# A nanobody against the helical face of a PqqD family protein

The nanobody covered a largely helical patch on a PqqD family protein from Alphaproteobacteria. Small and hydrophobic side chains lined this surface, with charged residues and loops along its edges. All structures and binding outcomes described here were computed, and none was measured.

Target sequence: MIRWRRHPEAQATELDGEAFLVRRDRDAILHLNPTATALWRALDEPTSRDELVDVFALAYPEEPADRLTGDLDRALAALVADGMVTTDDE

Starting nanobody: QVQLQESGGGLVQAGGSLRLSCAASGNISSDTAMGWYRQAPGKEREFVAGIKGKLILYADSVKGRFTISRDNAKNTVYLQMNSLKPEDTAVYYCAASAGGGRTFYWGQGTQVTVSS

A model of the two together, with the target as the first chain:
Amino acid sequence: MIRWRRHPEAQATELDGEAFLVRRDRDAILHLNPTATALWRALDEPTSRDELVDVFALAYPEEPADRLTGDLDRALAALVADGMVTTDDE
Amino acid sequence: QVQLQESGGGLVQAGGSLRLSCAASGNISSDTAMGWYRQAPGKEREFVAGIKGKLILYADSVKGRFTISRDNAKNTVYLQMNSLKPEDTAVYYCAASAGGGRTFYWGQGTQVTVSS
């Protein structure tokens, strides 16, 4: 089962509902849009895709299910590519 | 079927606190996604907080003031509401996923009134 978690060196500051992430071992700042910020907040604990989908469905009941899952998958992939989120296959 | 029963609503002064409870019974498991919504007079029902397992999500308007928690042994979800504002006045509804991600069971609601 794949679980996503925040990178241990990633730190966040929130301004106006949007997160700014910094890796302490780098000189880069990443600004998250509102969707990615919501996802970052949800990763306070290691989390599976099914857990994210189920809880985000509560939060966004007007979104079609396939659009919601697609948006979550894209946001997760972006956070991993930017080095702010890592995965376990445990 | 799943039945949801809210309790803990009432009248409180601004800056005060309340704790809502939602007892779930029927064919429900401890990993069912559950949450809280609220509806103020003349407004649409809005999401407040949700929980599944260790995953928790809050609406921006309540983050830092409200805390959702769950007692799996009692199949009960709580909403601790601190630093209450008049804008928090609403009927608060408990919800649980019915499976498939688009259908929810709803409670009857509990009134929270915050006076200035």

Residues are numbered sequentially along each chain, without an antibody numbering scheme. At the start, the binder's CDR2 lay along the target helix from Glu51 to Phe56, while binder Ala33, Tyr37, Phe47 and Phe104 gathered around target Leu58. Each step was made on the best design so far and compared with it.

## The CDR3 loop

Step 1, G101S, ranked about level with the starting design. Neither the glycine nor the serine held a steady contact with the target, so the added hydroxyl apparently had nothing to work with. The replacement was not kept.

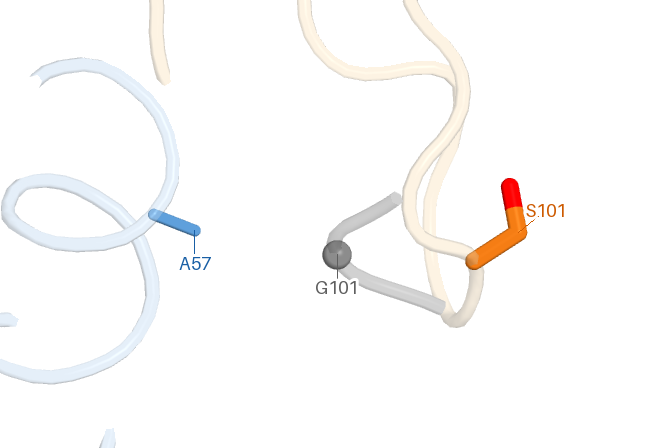
G101S near target Ala57, with the old side chain in gray, the new one in orange and target residues in blue, as in all the close-ups. These views use one predicted model apiece and draw its polar contacts as dashes; the text goes by what most predictions agree on, which may be fewer bonds.

In step 2, R102K was predicted to be harmless, though it brought no gain. Binder Arg102 had formed a hydrogen bond to the backbone of target Glu63, whereas the lysine found no lasting partner. Elsewhere, the binder picked up packing against target Val55, Leu58 and Pro61, and its Lys63 stopped packing against target Arg41. The hydrogen bond seemed dispensable or was offset by these shifts, and the arginine stayed.

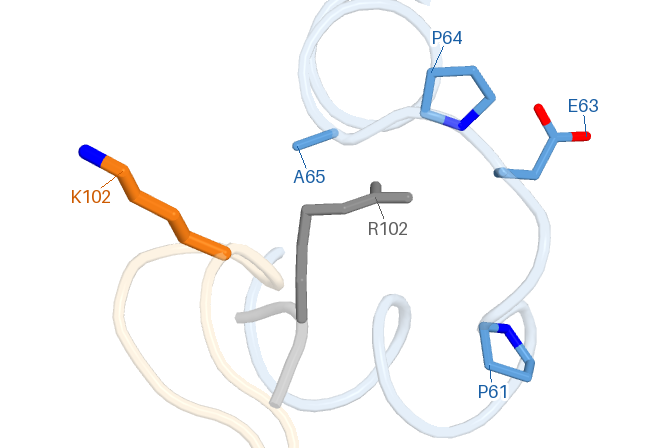
R102K beside target Pro61, Glu63, Pro64 and Ala65.

## Around target Val55 and Leu58

Step 3 introduced L57G in CDR2, which scored below the starting design. The binder's leucine had rested against target Val55 and Phe56, and with glycine the complex could no longer be modelled with confidence. Removing the side chain probably left this hydrophobic patch uncovered and may also have loosened the binder's backbone.

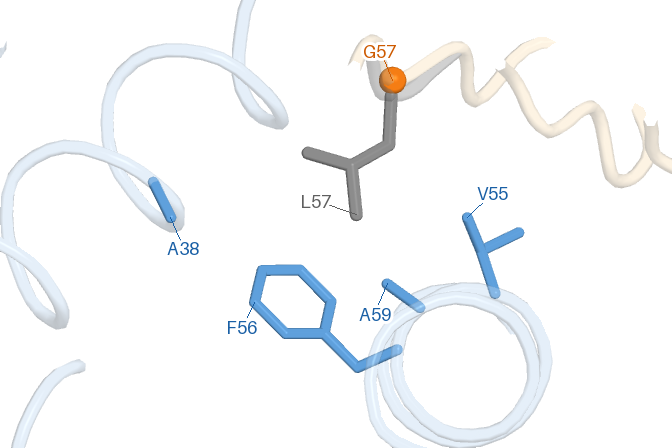
L57G laid onto the earlier design's pose, with target Ala38, Val55, Phe56 and Ala59.

The pair G35S and F104Q ranked lower in step 4. Binder Gly35 in CDR1 had only grazed target Leu58, while Phe104 in CDR3 had packed against it. The variant had no reliable placement on the target. Crowding by the serine or loss of the ring could have contributed, but the two effects could not be separated.

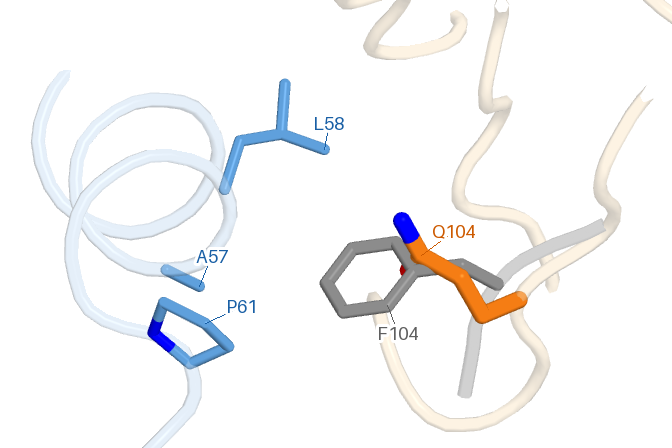
F104Q from the double variant, laid onto the earlier design's pose, with target Ala57, Leu58 and Pro61.

G50K, step 5, was predicted to be harmful. Binder Gly50 in CDR2 had made only faint contact with target Val55 and Leu58, and the lysine variant's binding position was uncertain. A long, charged side chain probably had neither room nor a partner among those hydrophobic residues. The starting design remained the best so far.

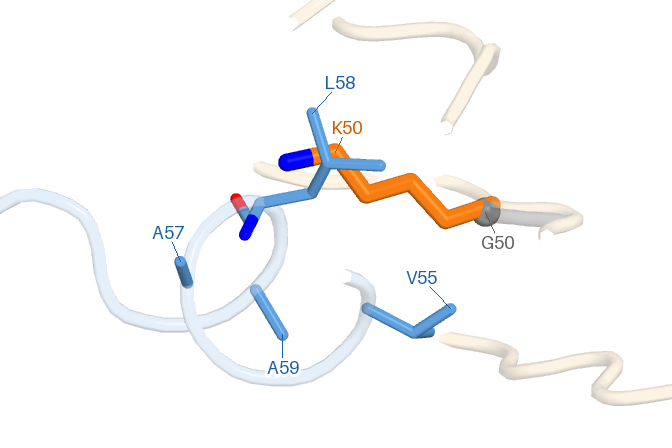
G50K laid onto the earlier design's pose, with target Val55, Ala57, Leu58 and Ala59.

## CDR2 near target Glu45 and Glu51

With K54R in step 6, the ranking was essentially unchanged. Binder Lys54 had leaned on Glu45 in a target loop, whereas the arginine lost that contact and sat near the like charge of target Arg3. Neither difference seemed to count for much at this edge, and the lysine was retained.

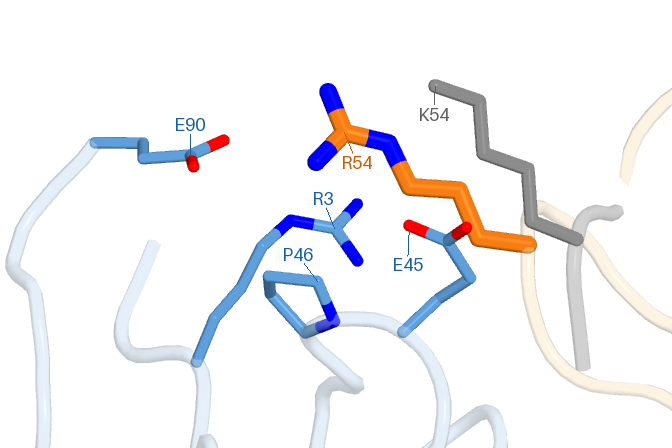
K54R among target Arg3, Glu45, Pro46 and Glu90.

Step 7, G53N, scored above the starting design. The binder's glycine had made no steady contact, but the asparagine both hydrogen-bonded to target Glu51 and packed against it. An amide is a good donor to a carboxylate, which plausibly explained the gain. This became the best design so far.

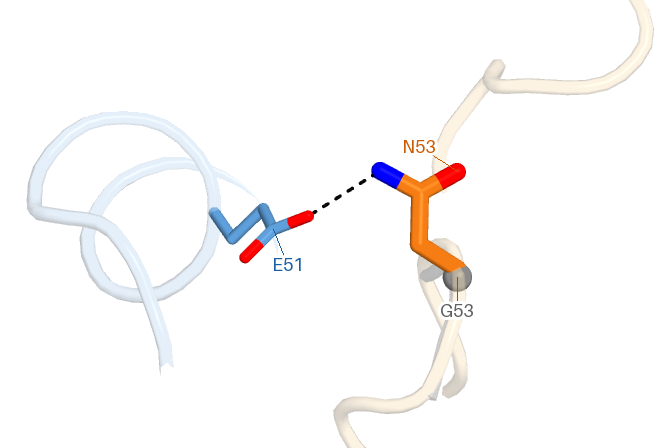
G53N next to target Glu51.

At the same position, N53R in step 8 ranked neither higher nor lower. The arginine preserved the packing against target Glu51 and traded the hydrogen bond for salt bridges to Asp50 and Glu51. Binder Lys52 also gained a salt bridge to Asp50. Exposed charge pairs compete with water, which may be why they brought no advantage, and Asn53 stayed.

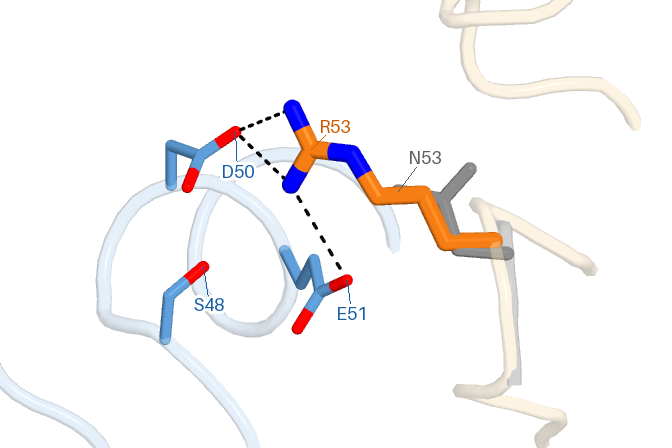
N53R with target Ser48, Asp50 and Glu51.

N53T ranked worse than the asparagine design in step 9. Threonine still hydrogen-bonded to target Glu51 but no longer packed against it. Since asparagine and arginine had each supplied both a polar interaction and packing, the position seemed to need enough reach for both. The threonine was dropped.

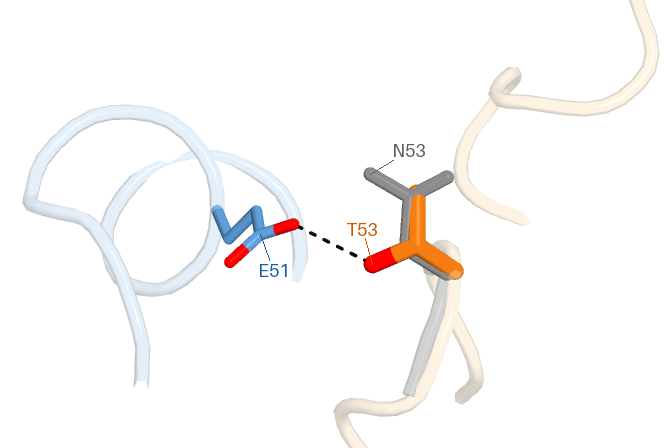
N53T beside target Glu51.

Step 10 made the replacement L55I, and it scored below the best design so far. Binder Leu55 had nestled among target Ala42, Thr47, Glu51, Leu52 and Val55. Isoleucine kept these contacts except for Leu52, while binder Leu57 gained one with Ala42. Branching closer to the backbone probably suited this pocket less well despite the equal size, so the leucine remained.

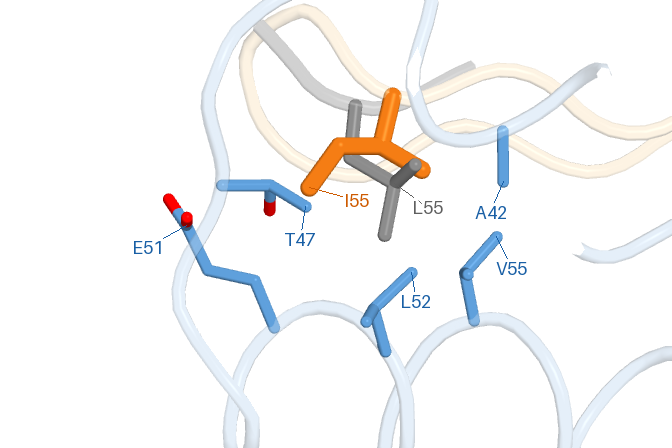
L55I among target Ala42, Thr47, Glu51, Leu52 and Val55.

## Around target Asp54

In step 11, the CDR3 replacement S97L was predicted to be helpful. The serine had no steady contact, whereas the leucine packed against target Asp54. Binder Arg102 also gained a salt bridge to Asp54 and Phe104 reached target Pro61, although framework Lys63 lost its packing against target Arg41. The larger side chain may have filled a gap and settled CDR3 against the helix. Leu97 was carried forward with Asn53.

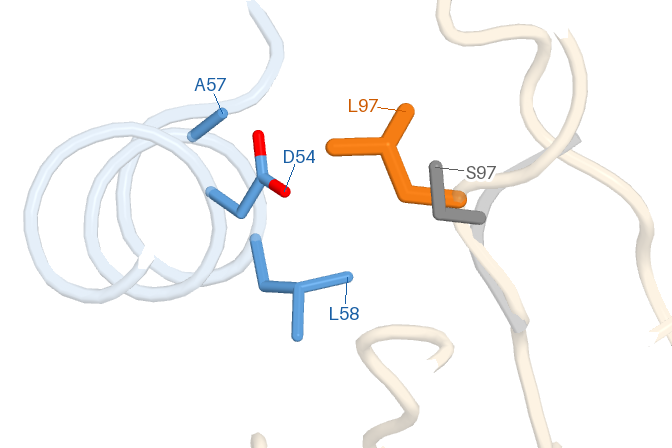
S97L with target Asp54, Ala57 and Leu58.

K52Y in CDR2, step 12, ranked far below that design. Binder Lys52 had packed against target Glu51 and Asp54 and formed a salt bridge with Asp54. With tyrosine, no dependable arrangement of the complex emerged. A rigid, neutral ring probably could not stand in for a flexible positive side chain between those acids, and Lys52 was kept.

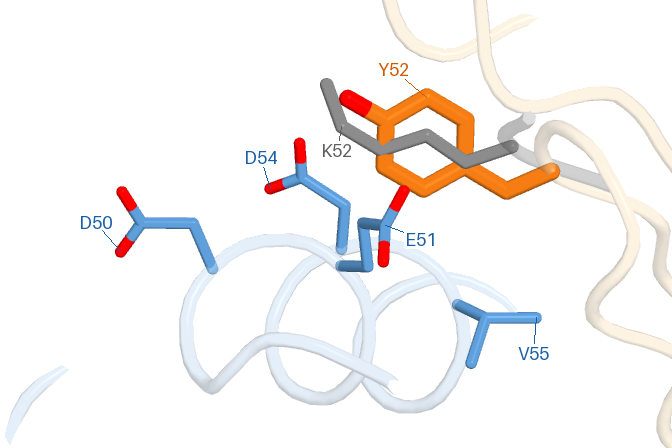
K52Y laid near target Asp50, Glu51, Asp54 and Val55.

## The patch by target Phe56 and the rim by Pro61

Step 13 combined L57Y with G101R and ranked higher than the best design so far. Binder Tyr57 kept the leucine's contacts with target Val55 and Phe56, extended over Ala38, Ala42 and Ala59, and hydrogen-bonded to target Tyr60. Binder Arg101, like the glycine before it, had no steady contact. The wider coverage offered a plausible explanation and fitted the earlier result with glycine at position 57, but neither replacement was tested alone. Both were carried forward.

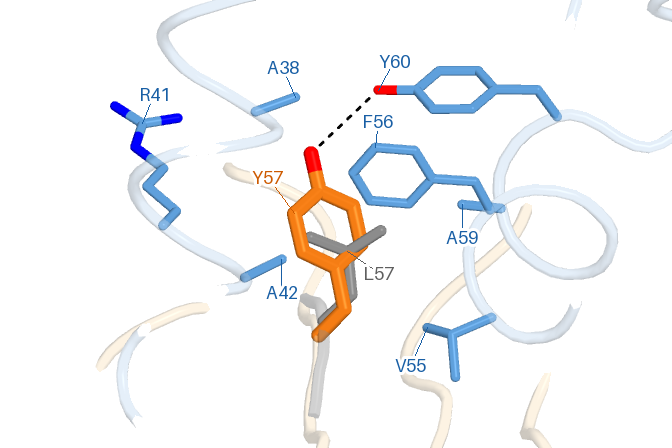
L57Y with target Ala38, Arg41, Ala42, Val55, Phe56, Ala59 and Tyr60.

F104R left the ranking about where it was in step 14. The binder's phenylalanine had packed against target Leu58 and Pro61, while the arginine only brushed these and Ala57. Binder Leu97 gained packing against Ala57 and Leu58, perhaps making up the difference. The ring therefore seemed replaceable in this design, though Phe104 stayed.

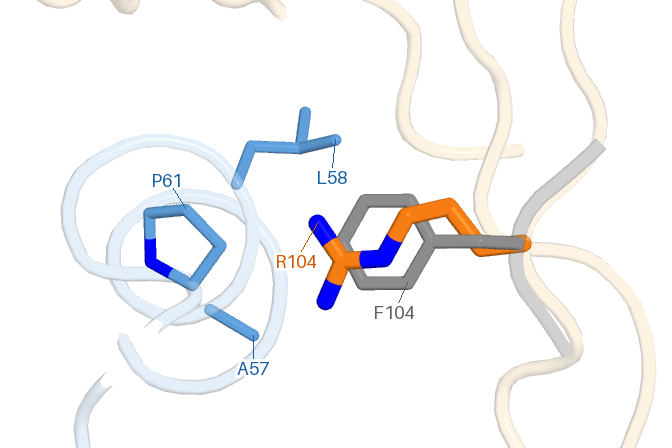
F104R near target Ala57, Leu58 and Pro61.

Together, G99N and F104R scored on a par with the best design so far in step 15. Binder position 99 had no steady contact before or after, and Arg104 replaced the ring's packing with a hydrogen bond to the backbone of target Ala57. Binder Leu97 moved from target Asp54 to Ala57 and Leu58, Arg101 met target Val53, and Arg102 lost its salt bridge to Asp54. CDR3 seemed able to rearrange its contacts at little net cost. Neither replacement was kept.

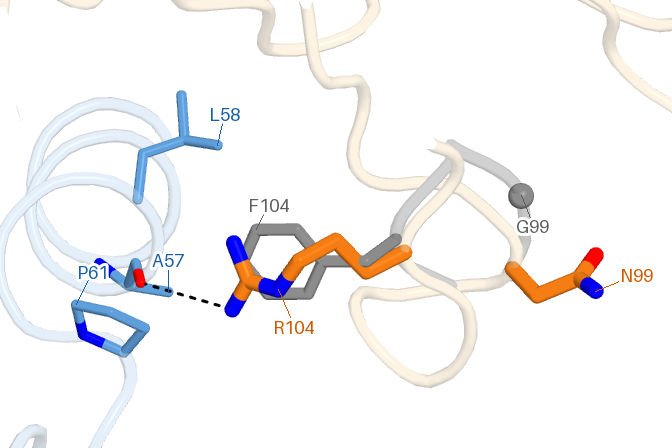
F104R and G99N, with target Ala57, Leu58 and Pro61.

## CDR1 beside target Leu58

Step 16, M34R, made no appreciable difference to the ranking. Methionine and arginine alike had only marginal contact with target Leu58. This nanobody position usually points into the domain's core, so the result said little about the target's preferences. Met34 was retained.

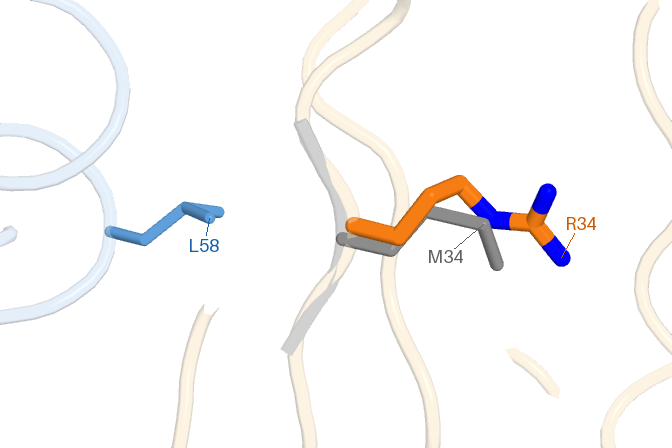
M34R near target Leu58.

## What this target wants from a binder

The best design overall came from step 13 and carried G53N, L57Y, S97L and G101R. It ranked far above the start, and its interface was predicted with confidence.

Final nanobody: QVQLQESGGGLVQAGGSLRLSCAASGNISSDTAMGWYRQAPGKEREFVAGIKNKLIYYADSVKGRFTISRDNAKNTVYLQMNSLKPEDTAVYYCAALAGGRRTFYWGQGTQVTVSS

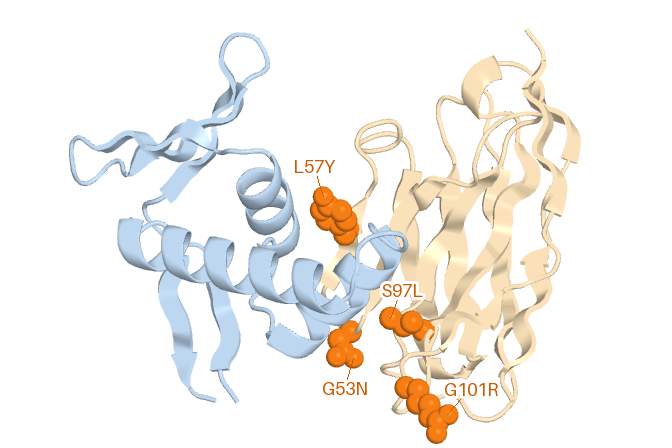
The whole final complex, with the target in pale blue, the binder in pale orange and side chains that differ from the start as orange spheres.

The predictions favored a binder anchored by CDR2. At the acidic end of the target helix, they favored positively charged Lys52 against target Asp54, and asparagine or arginine at binder position 53 to bond to and pack against target Glu51. Beside these, they preferred leucine at binder position 55 and a substantial side chain at 57 to cover target Val55 and Phe56. Tyrosine covered that patch most widely, though its benefit was seen only together with Arg101.

In CDR3, the predictions favored leucine over serine at position 97, while positions 99, 101, 102 and 104 each tolerated at least one alternative. Framework Tyr37 and Phe47 held target Leu58, and binder Asp60 paired with target Arg41, but none of these was varied.

The binder changes to avoid, as predicted, were a long charged side chain at 50, tyrosine at 52, the β-branched threonine at 53 or isoleucine at 55, glycine at 57, and G35S combined with F104Q.